Interviewer: The target is a copper chaperone from Desulfurella: MRVYVSGMSCQHCKIAVEKAFLAIEGVESVNVNLEDAYADVILKSKVEDKKFSDALVDTAYEVVKIEK

The starting antibody Fv, numbered sequentially along each chain, is: VH: QVQLVQSGAEVKKPGASVKVSCKASGYSIANSYIHWVRQAPGQGLEWMGYIDARVDHAKYHQNFKDRVTMTRDTSISTAYMELSRLRSDDTAVYYCARIDPDNPDVDAFAYWGQGTTVTVSS VL: DIVMSQSPSSLSASVGDRVTITCKSSQSLDFEDFGVSDLAWYQQKPGKSPKLLIYWASTRLSGVPDRFSGSGSGTDFTLTISSLQPEDFATYYCQQSLSLYTFGQGTKLEIK

The predicted pose of the binder on its target:
């Protein structure tokens, strides 16, 4: 799945978002593309889309859309 | 040379809206995002939000989210900030700002517009 | 929001003086995975836009004179001007960028 995220401008931002999404139960791997503003997420079990938005609460980052 | 050029000063009455523009030159905003920061007379700097032109998405500070809209038009490399239901305490200089596109690992505002004075008076 | 507190609010100094401005945050600004503190310093002269001086607490932006130095980590940060010049009289702001963006209230540096 591909999760589009606003506010990621730097390597610090990439690491922060990758850690936040990896902490979600059912996420296997996360790879952020800074230039195109998305994270590619591989799941090992079913995860509700809202979990990704919840992981970024109180950050400068925001989930814009999810493509499956 | 990265430059941010803002629209001119505005005088408004309470209850009105203002729309400030920020035109970028020396780079395209299509792959970047623009912050908005204001400064009331004799006061400090207050971050209001950003518009991320890559995904056409804005994030607002909670103090402004009910009254502010931040947008962009990538065809003319311009960002906009619109503040509605103006009050006298919205009198301030409004700045657009961004990180250095050549040093994106640094999340600090290397480039600033010249500022737009908005005066709200009865 | 992370609260940023600057000290002093204003000070008077002479050309050639060494001055120190302090900034404290309500929580640590250290980003351990990157080994930096998400703290910047800006200079602002009356009627002008802020100018970035220092990022990551201690790294000078290219073109900023060597007399400006930043130090600190965690919650406590310092901007030092080792020998004041006439053009250094301005207001200085710290800013955190770890969680959203918050500025300190400013320190006005005036000629004595």
């Amino acid at each position: 799945m591909r999760v589009y995220v606003s506010g990621m401008s730097c390597q610090h931002c990439k690491i922060a978002v990758e850690k936040a999404f990896l902490a979600i139960e059912g996420v296997e791997s996360v790879n952020v593309n800074l230039e195109d503003a998305y994270a590619d997420v591989i799941l090992k079990s079913k995860v509700e889309d809202k979990k990704f938005s919840d992981a970024l609460v109180d950050t400068a980052y925001e989930v814009v859309k999810i493509e499956k | 040379q990265v430059q941010l050029v803002q629209s001119g000063a505005e005088v408004k009455k309470p209850g009105a809206s203002v729309k400030v523009s920020c035109k970028a030159s020396g780079y395209s905003i299509a792959n970047s995002y623009i912050h908005w920061v204001r400064q009331a007379p004799g006061q400090g700097l207050e971050w209001m939000g950003y518009i991320d032109a890559r995904v056409d998405h804005a994030k607002y500070h909670q103090n402004f989210k009910d009254r502010v809209t931040m947008t962009r038009d990538t065809s003319i490399s311009t960002a906009y900030m619109e503040l509605s239901r103006l009050r006298s305490d919205d009198t301030a200089v409004y700045y657009c700002a961004r990180i250095d596109p050549d040093n994106p690992d640094v999340d600090a505002f290397a480039y600033w517009g010249q500022g737009t004075t908005v005066t709200v008076s009865s | 929001d992370i609260v940023m507190s600057q000290s002093p609010s204003s000070l008077s100094a002479s050309v050639g003086d060494r001055v120190t401005i302090t900034c404290k945050s309500s929580q640590s600004l250290d980003f351990e995975d990157f080994g930096v503190s998400d703290l910047a310093w800006y200079q602002q002269k009356p009627g002008k836009s802020p100018k970035l001086l220092i990022y990551w607490a201690s790294t000078r932006l290219s073109g900023v004179p060597d007399r400006f130095s930043g130090s600190g980590s965690g919650t406590d940060f310092t901007l030092t001007i080792s020998s004041l010049q006439p053009e250094d009289f301005a207001t200085y702001y710290c800013q955190q960028s770890l969680s959203l963006y918050t500025f300190g209230q400013g320190t006005k540096l005036e000629i004595k």

Designer: Every structure and change in binding here is a prediction, not a measurement.

Interviewer: What does light D33E do?

Designer: Predicted binding is unchanged. The longer glutamate stops packing against target K19 but keeps the salt bridge to it and the contact with target I15, so either acid seems to serve.

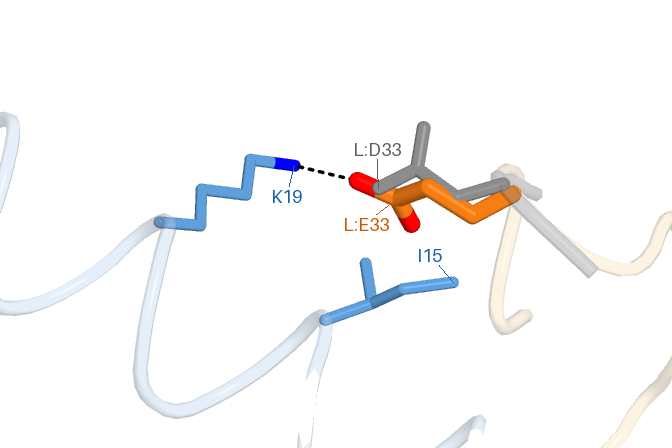
Light D33E beside target I15 and K19, with the old side chain gray, the new one orange and target residues blue. Dashes in these pictures mark polar contacts in a single prediction; a bond that most other predictions lack is treated as absent in the text.

Interviewer: And heavy Y50G with light F31N and S99W?

Designer: Predicted binding is about the same. Glycine gives up hydrogen bonds to target S6, G7 and A60, and asparagine loses most of the packing on target H12 and I15. Tryptophan settles against target D58 and T59, which may compensate.

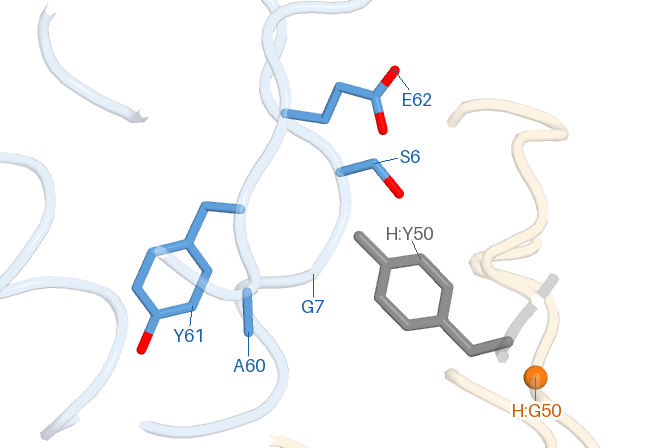
Heavy Y50G near target S6, G7 and A60.

Interviewer: What about heavy K59N?

Designer: Predicted binding is weaker. Lysine hydrogen-bonds to the target T59 backbone and rests on A60. Asparagine may be too short for that, though the variant cannot be placed reliably.

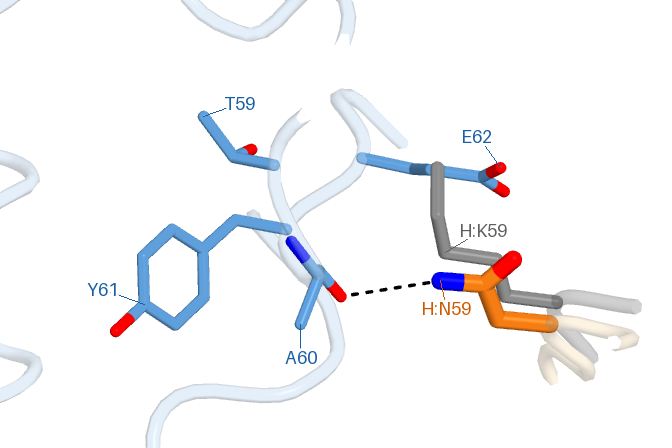
Heavy K59N near target T59 and A60.

Interviewer: Heavy R54Q?

Designer: It reduces predicted binding. Arginine hydrogen-bonds to the backbone of target M8 and L34. The new pose is uncertain, but glutamine probably cannot span both.

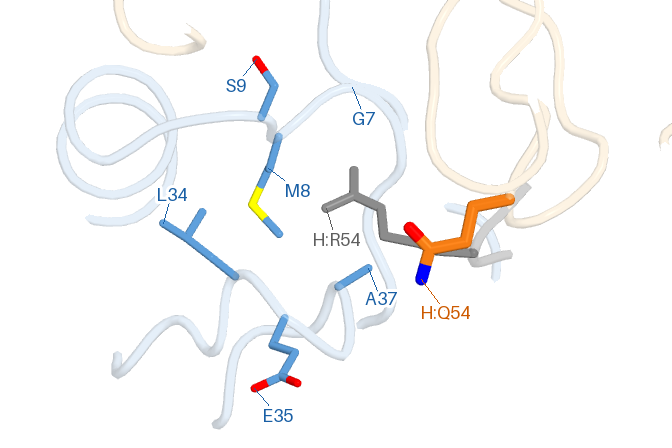
Heavy R54Q with target M8, L34 and A37.

Interviewer: How does heavy D102E fare?

Designer: Predicted binding holds steady. Neither acid at this CDR-H3 position makes lasting contact with the target.

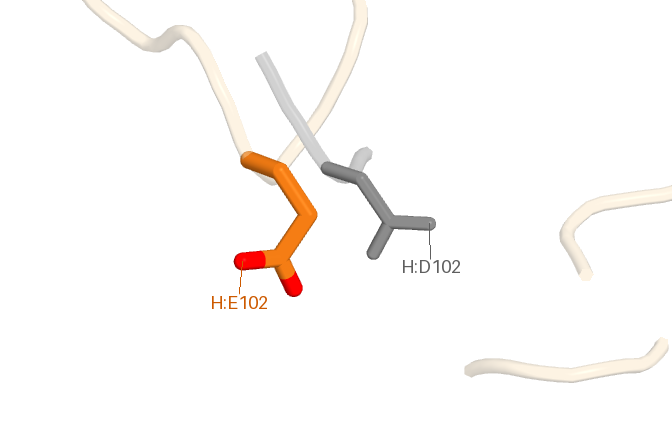
Heavy D102E, with no target residue near enough to draw.

Interviewer: And heavy Y50I?

Designer: Predicted binding is much weaker, with no dependable pose. Isoleucine cannot make tyrosine's hydrogen bonds, but the glycine variant also lacks them, so that loss is an incomplete explanation. Branching may fit poorly here, or glycine's companion substitutions may have covered the cost.

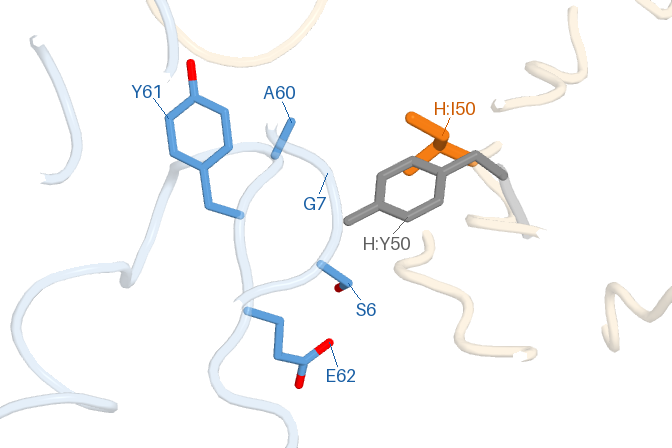
Heavy Y50I near target S6, G7 and A60.

Interviewer: What happens with heavy A58D?

Designer: Predicted binding is sharply reduced. Alanine only grazes target E62. An acid there might repel that glutamate, but the modelled complex is too uncertain to tell.

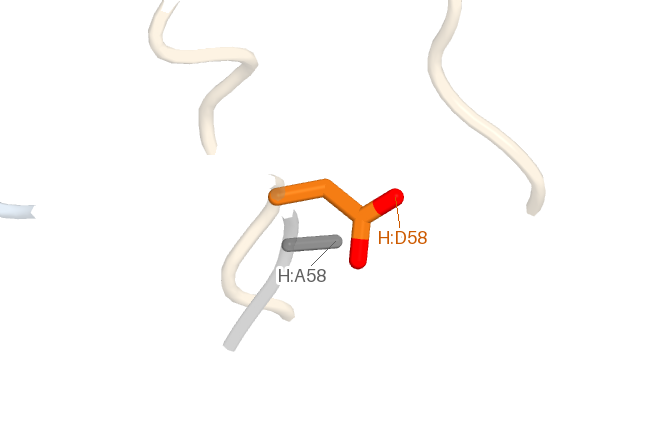
Heavy A58D, with no target residue drawn.

Interviewer: Heavy R54Y and D107T with light L100T?

Designer: Together they leave predicted binding much as it was. Tyrosine trades arginine's backbone hydrogen bonds for one to target E35 and lies against D36 and A37. Light T100 touches target T59 instead of A60, and heavy T107 loses a faint contact with target S9. The exchanges may balance, and the start remains the reference.

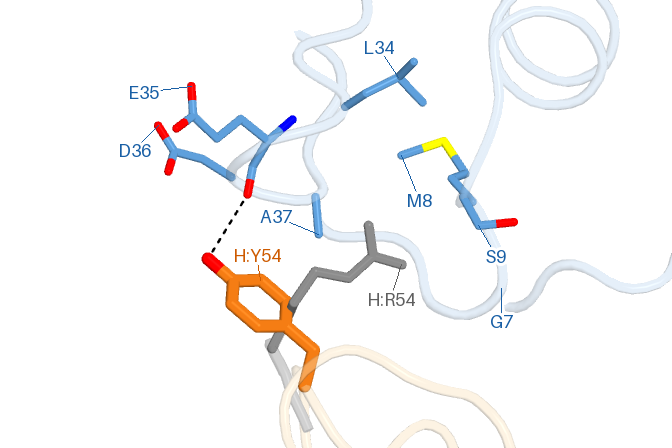
Heavy R54Y with target E35, D36 and A37.

Interviewer: What about light D38L?

Designer: Predicted binding is stronger, and this becomes the reference. Leucine packs against target H12, where aspartate made a hydrogen bond. Heavy D107 now hydrogen-bonds to that histidine and touches target C10, while heavy D105 lets go of target Q11. The histidine apparently gains a nonpolar neighbor while still having a polar partner.

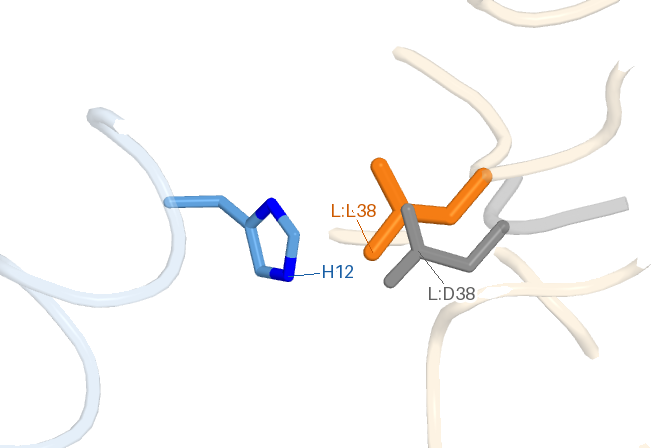
Light D38L beside target H12.

Interviewer: And heavy Y33V with light D33E?

Designer: Predicted binding is greatly improved, so both carry forward. Valine still touches target S9 but gives up the hydrogen bond to it, while glutamate keeps the salt bridge to target K19. Light D33E alone was neutral, which points toward valine, though that was on a different reference. Relief of crowding is possible, but the contacts do not explain the gain.

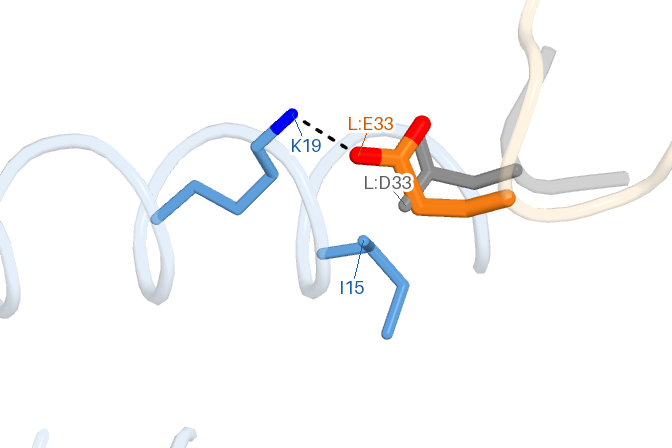
Light D33E with target I15 and K19.

Interviewer: Heavy K59T and D107M with light F31M?

Designer: Predicted binding is far weaker. Threonine loses the backbone hydrogen bond to target T59 and the salt bridge that lysine now makes with target E62. Heavy M107 leaves target H12, and light M31 leaves target I15. Any of these losses could contribute.

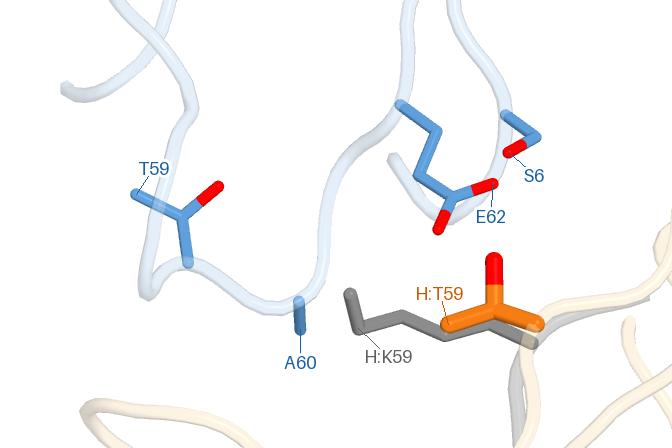
Heavy K59T near target T59, A60 and E62.

Interviewer: How about heavy Y50V with light F34P?

Designer: That pair greatly reduces predicted binding. Valine loses tyrosine's hydrogen bonds and merely brushes target A60, while proline gives up phenylalanine's packing on target Q11, H12 and I15. The salt bridge to target K19 also goes. Both chains lose contacts, so neither substitution can be singled out.

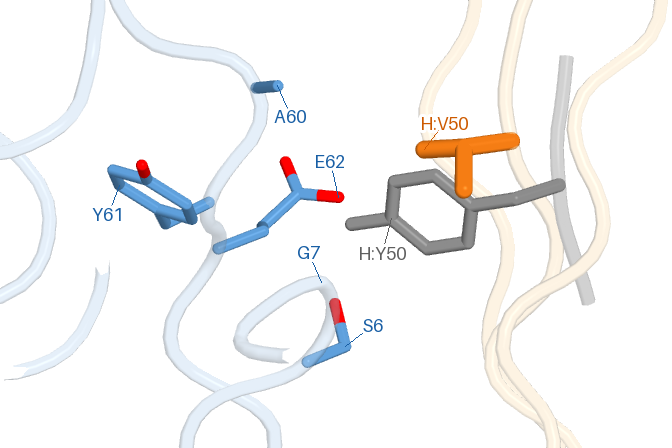
Heavy Y50V near target S6, G7 and A60.

Interviewer: Heavy N31D and A58N?

Designer: Predicted binding is reduced. Heavy D31 loses a marginal contact with target E35, and heavy N58 grazes target E62 as alanine does. Such small changes offer no clear explanation.

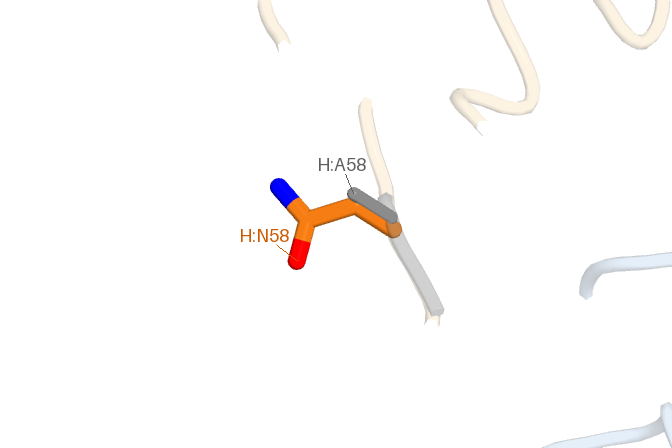
Heavy A58N, with no target residue drawn.

Interviewer: What does heavy I99P do?

Designer: Predicted binding is essentially unchanged. Isoleucine packs against target S9 and C10, whereas proline hardly reaches S9, suggesting that this packing is dispensable.

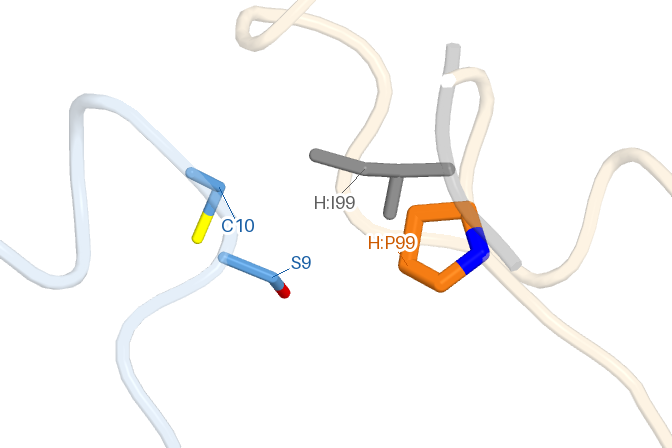
Heavy I99P beside target S9 and C10.

Interviewer: And heavy I99T and P104H with light S97Y?

Designer: Predicted binding is improved, making this the reference. Threonine hydrogen-bonds to target S9. Histidine keeps proline's contacts with target C10 and the Q11 backbone, and also reaches L34. Tyrosine replaces a backbone hydrogen bond to target H12 with packing. The two rings plausibly cover more surface, but the gain belongs to the set.

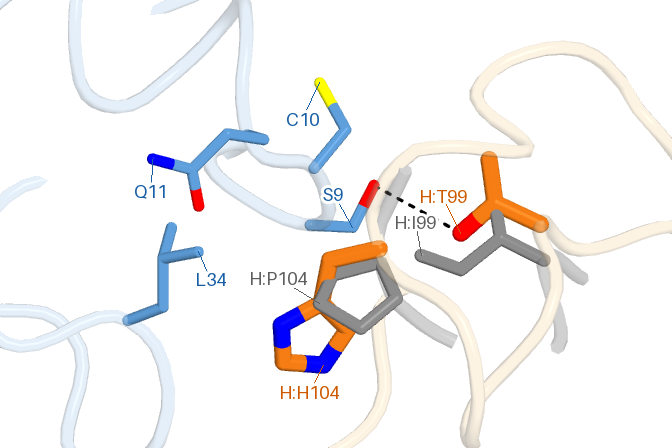
Heavy P104H and I99T with target S9, C10, Q11 and L34.

Interviewer: Heavy H57W?

Designer: Predicted binding stays level. Tryptophan, like histidine, lies against target S6 and V64 and hydrogen-bonds to E62, so the larger ring seems to add little.

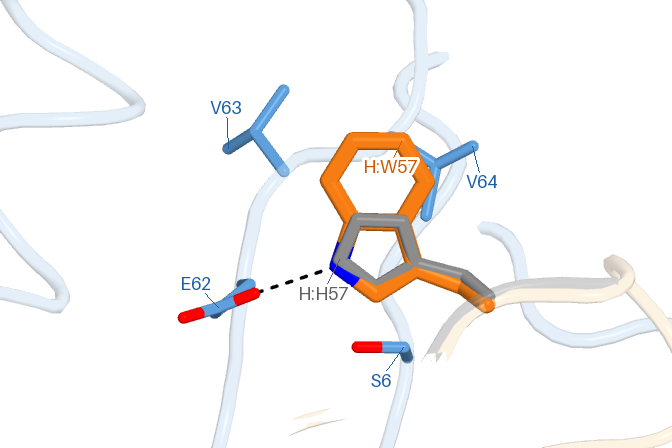
Heavy H57W near target S6, E62 and V64.

Interviewer: What about heavy T99H with light F34L?

Designer: There is no appreciable change in predicted binding. Histidine packs against target S9 instead of hydrogen-bonding to it. Leucine loses target Q11 but still covers H12 and I15, which may be enough.

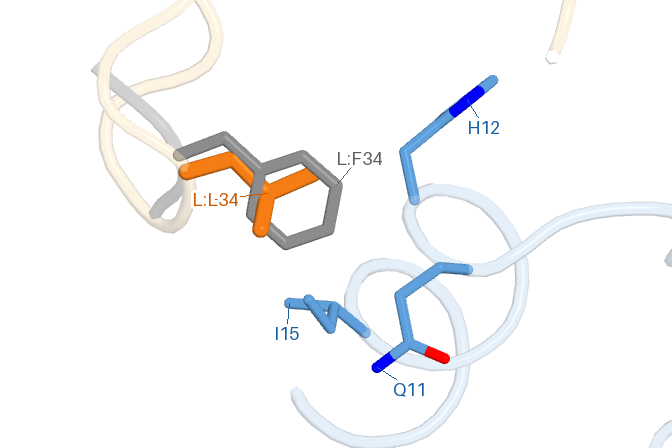
Light F34L with target Q11, H12 and I15.

Interviewer: And heavy V55L, H57F and T99L?

Designer: Predicted binding is again about the same. Heavy L55 adds contacts with target V5 and A37, while heavy F57 and L99 exchange hydrogen bonds for packing on target E62 and S9, respectively. The added nonpolar contact may only offset the lost bonds.

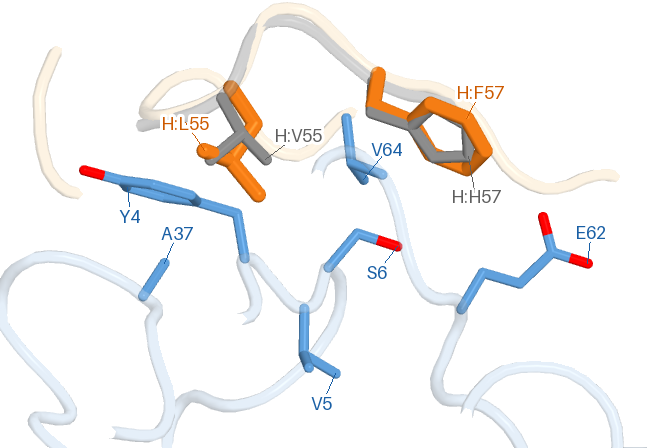
Heavy V55L and H57F with target V5, S6, A37, E62 and V64.

Interviewer: Which design comes out best overall?

Designer: The reference carrying heavy Y33V, I99T and P104H and light D33E, D38L and S97Y. Its predicted binding is far stronger than the start's, and its interface is modelled with confidence.

Its sequence is: VH: QVQLVQSGAEVKKPGASVKVSCKASGYSIANSVIHWVRQAPGQGLEWMGYIDARVDHAKYHQNFKDRVTMTRDTSISTAYMELSRLRSDDTAVYYCARTDPDNHDVDAFAYWGQGTTVTVSS VL: DIVMSQSPSSLSASVGDRVTITCKSSQSLDFEEFGVSLLAWYQQKPGKSPKLLIYWASTRLSGVPDRFSGSGSGTDFTLTISSLQPEDFATYYCQQYLSLYTFGQGTKLEIK

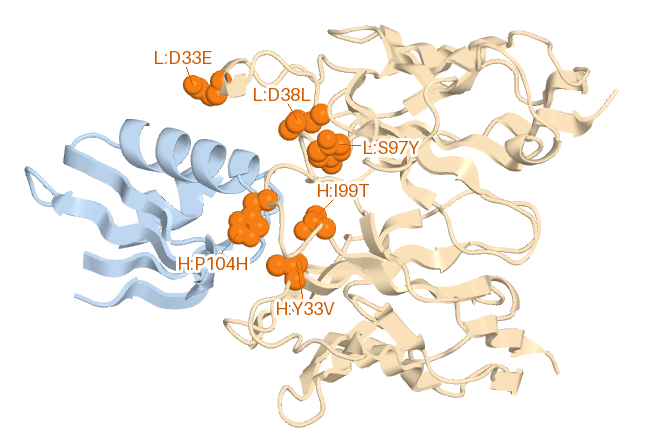
The final complex, with the target pale blue, the binder pale orange and side chains that differ from the start as orange spheres.

Interviewer: So what does this target want from a binder?

Designer: The predictions favor nonpolar cover on the target helix bearing H12 and I15, supplied by light F31, F34, L38 and Y97. Acids sit alongside, with heavy D107 bonding to target H12 and light E33 pairing with target K19. Around target S9 and C10, they favor compact heavy V33 and T99 with the ring of heavy H104, though each arrived with other substitutions.

The target's exposed backbone appears to suit long hydrogen-bond donors, namely heavy Y50, R54 and K59. The predictions argue against shortening heavy R54 or K59 to an amide, putting a beta-branched residue at heavy 50, or placing a larger polar one at heavy 58. Extra bulk at heavy 55 and 57 brings no predicted benefit in these variants.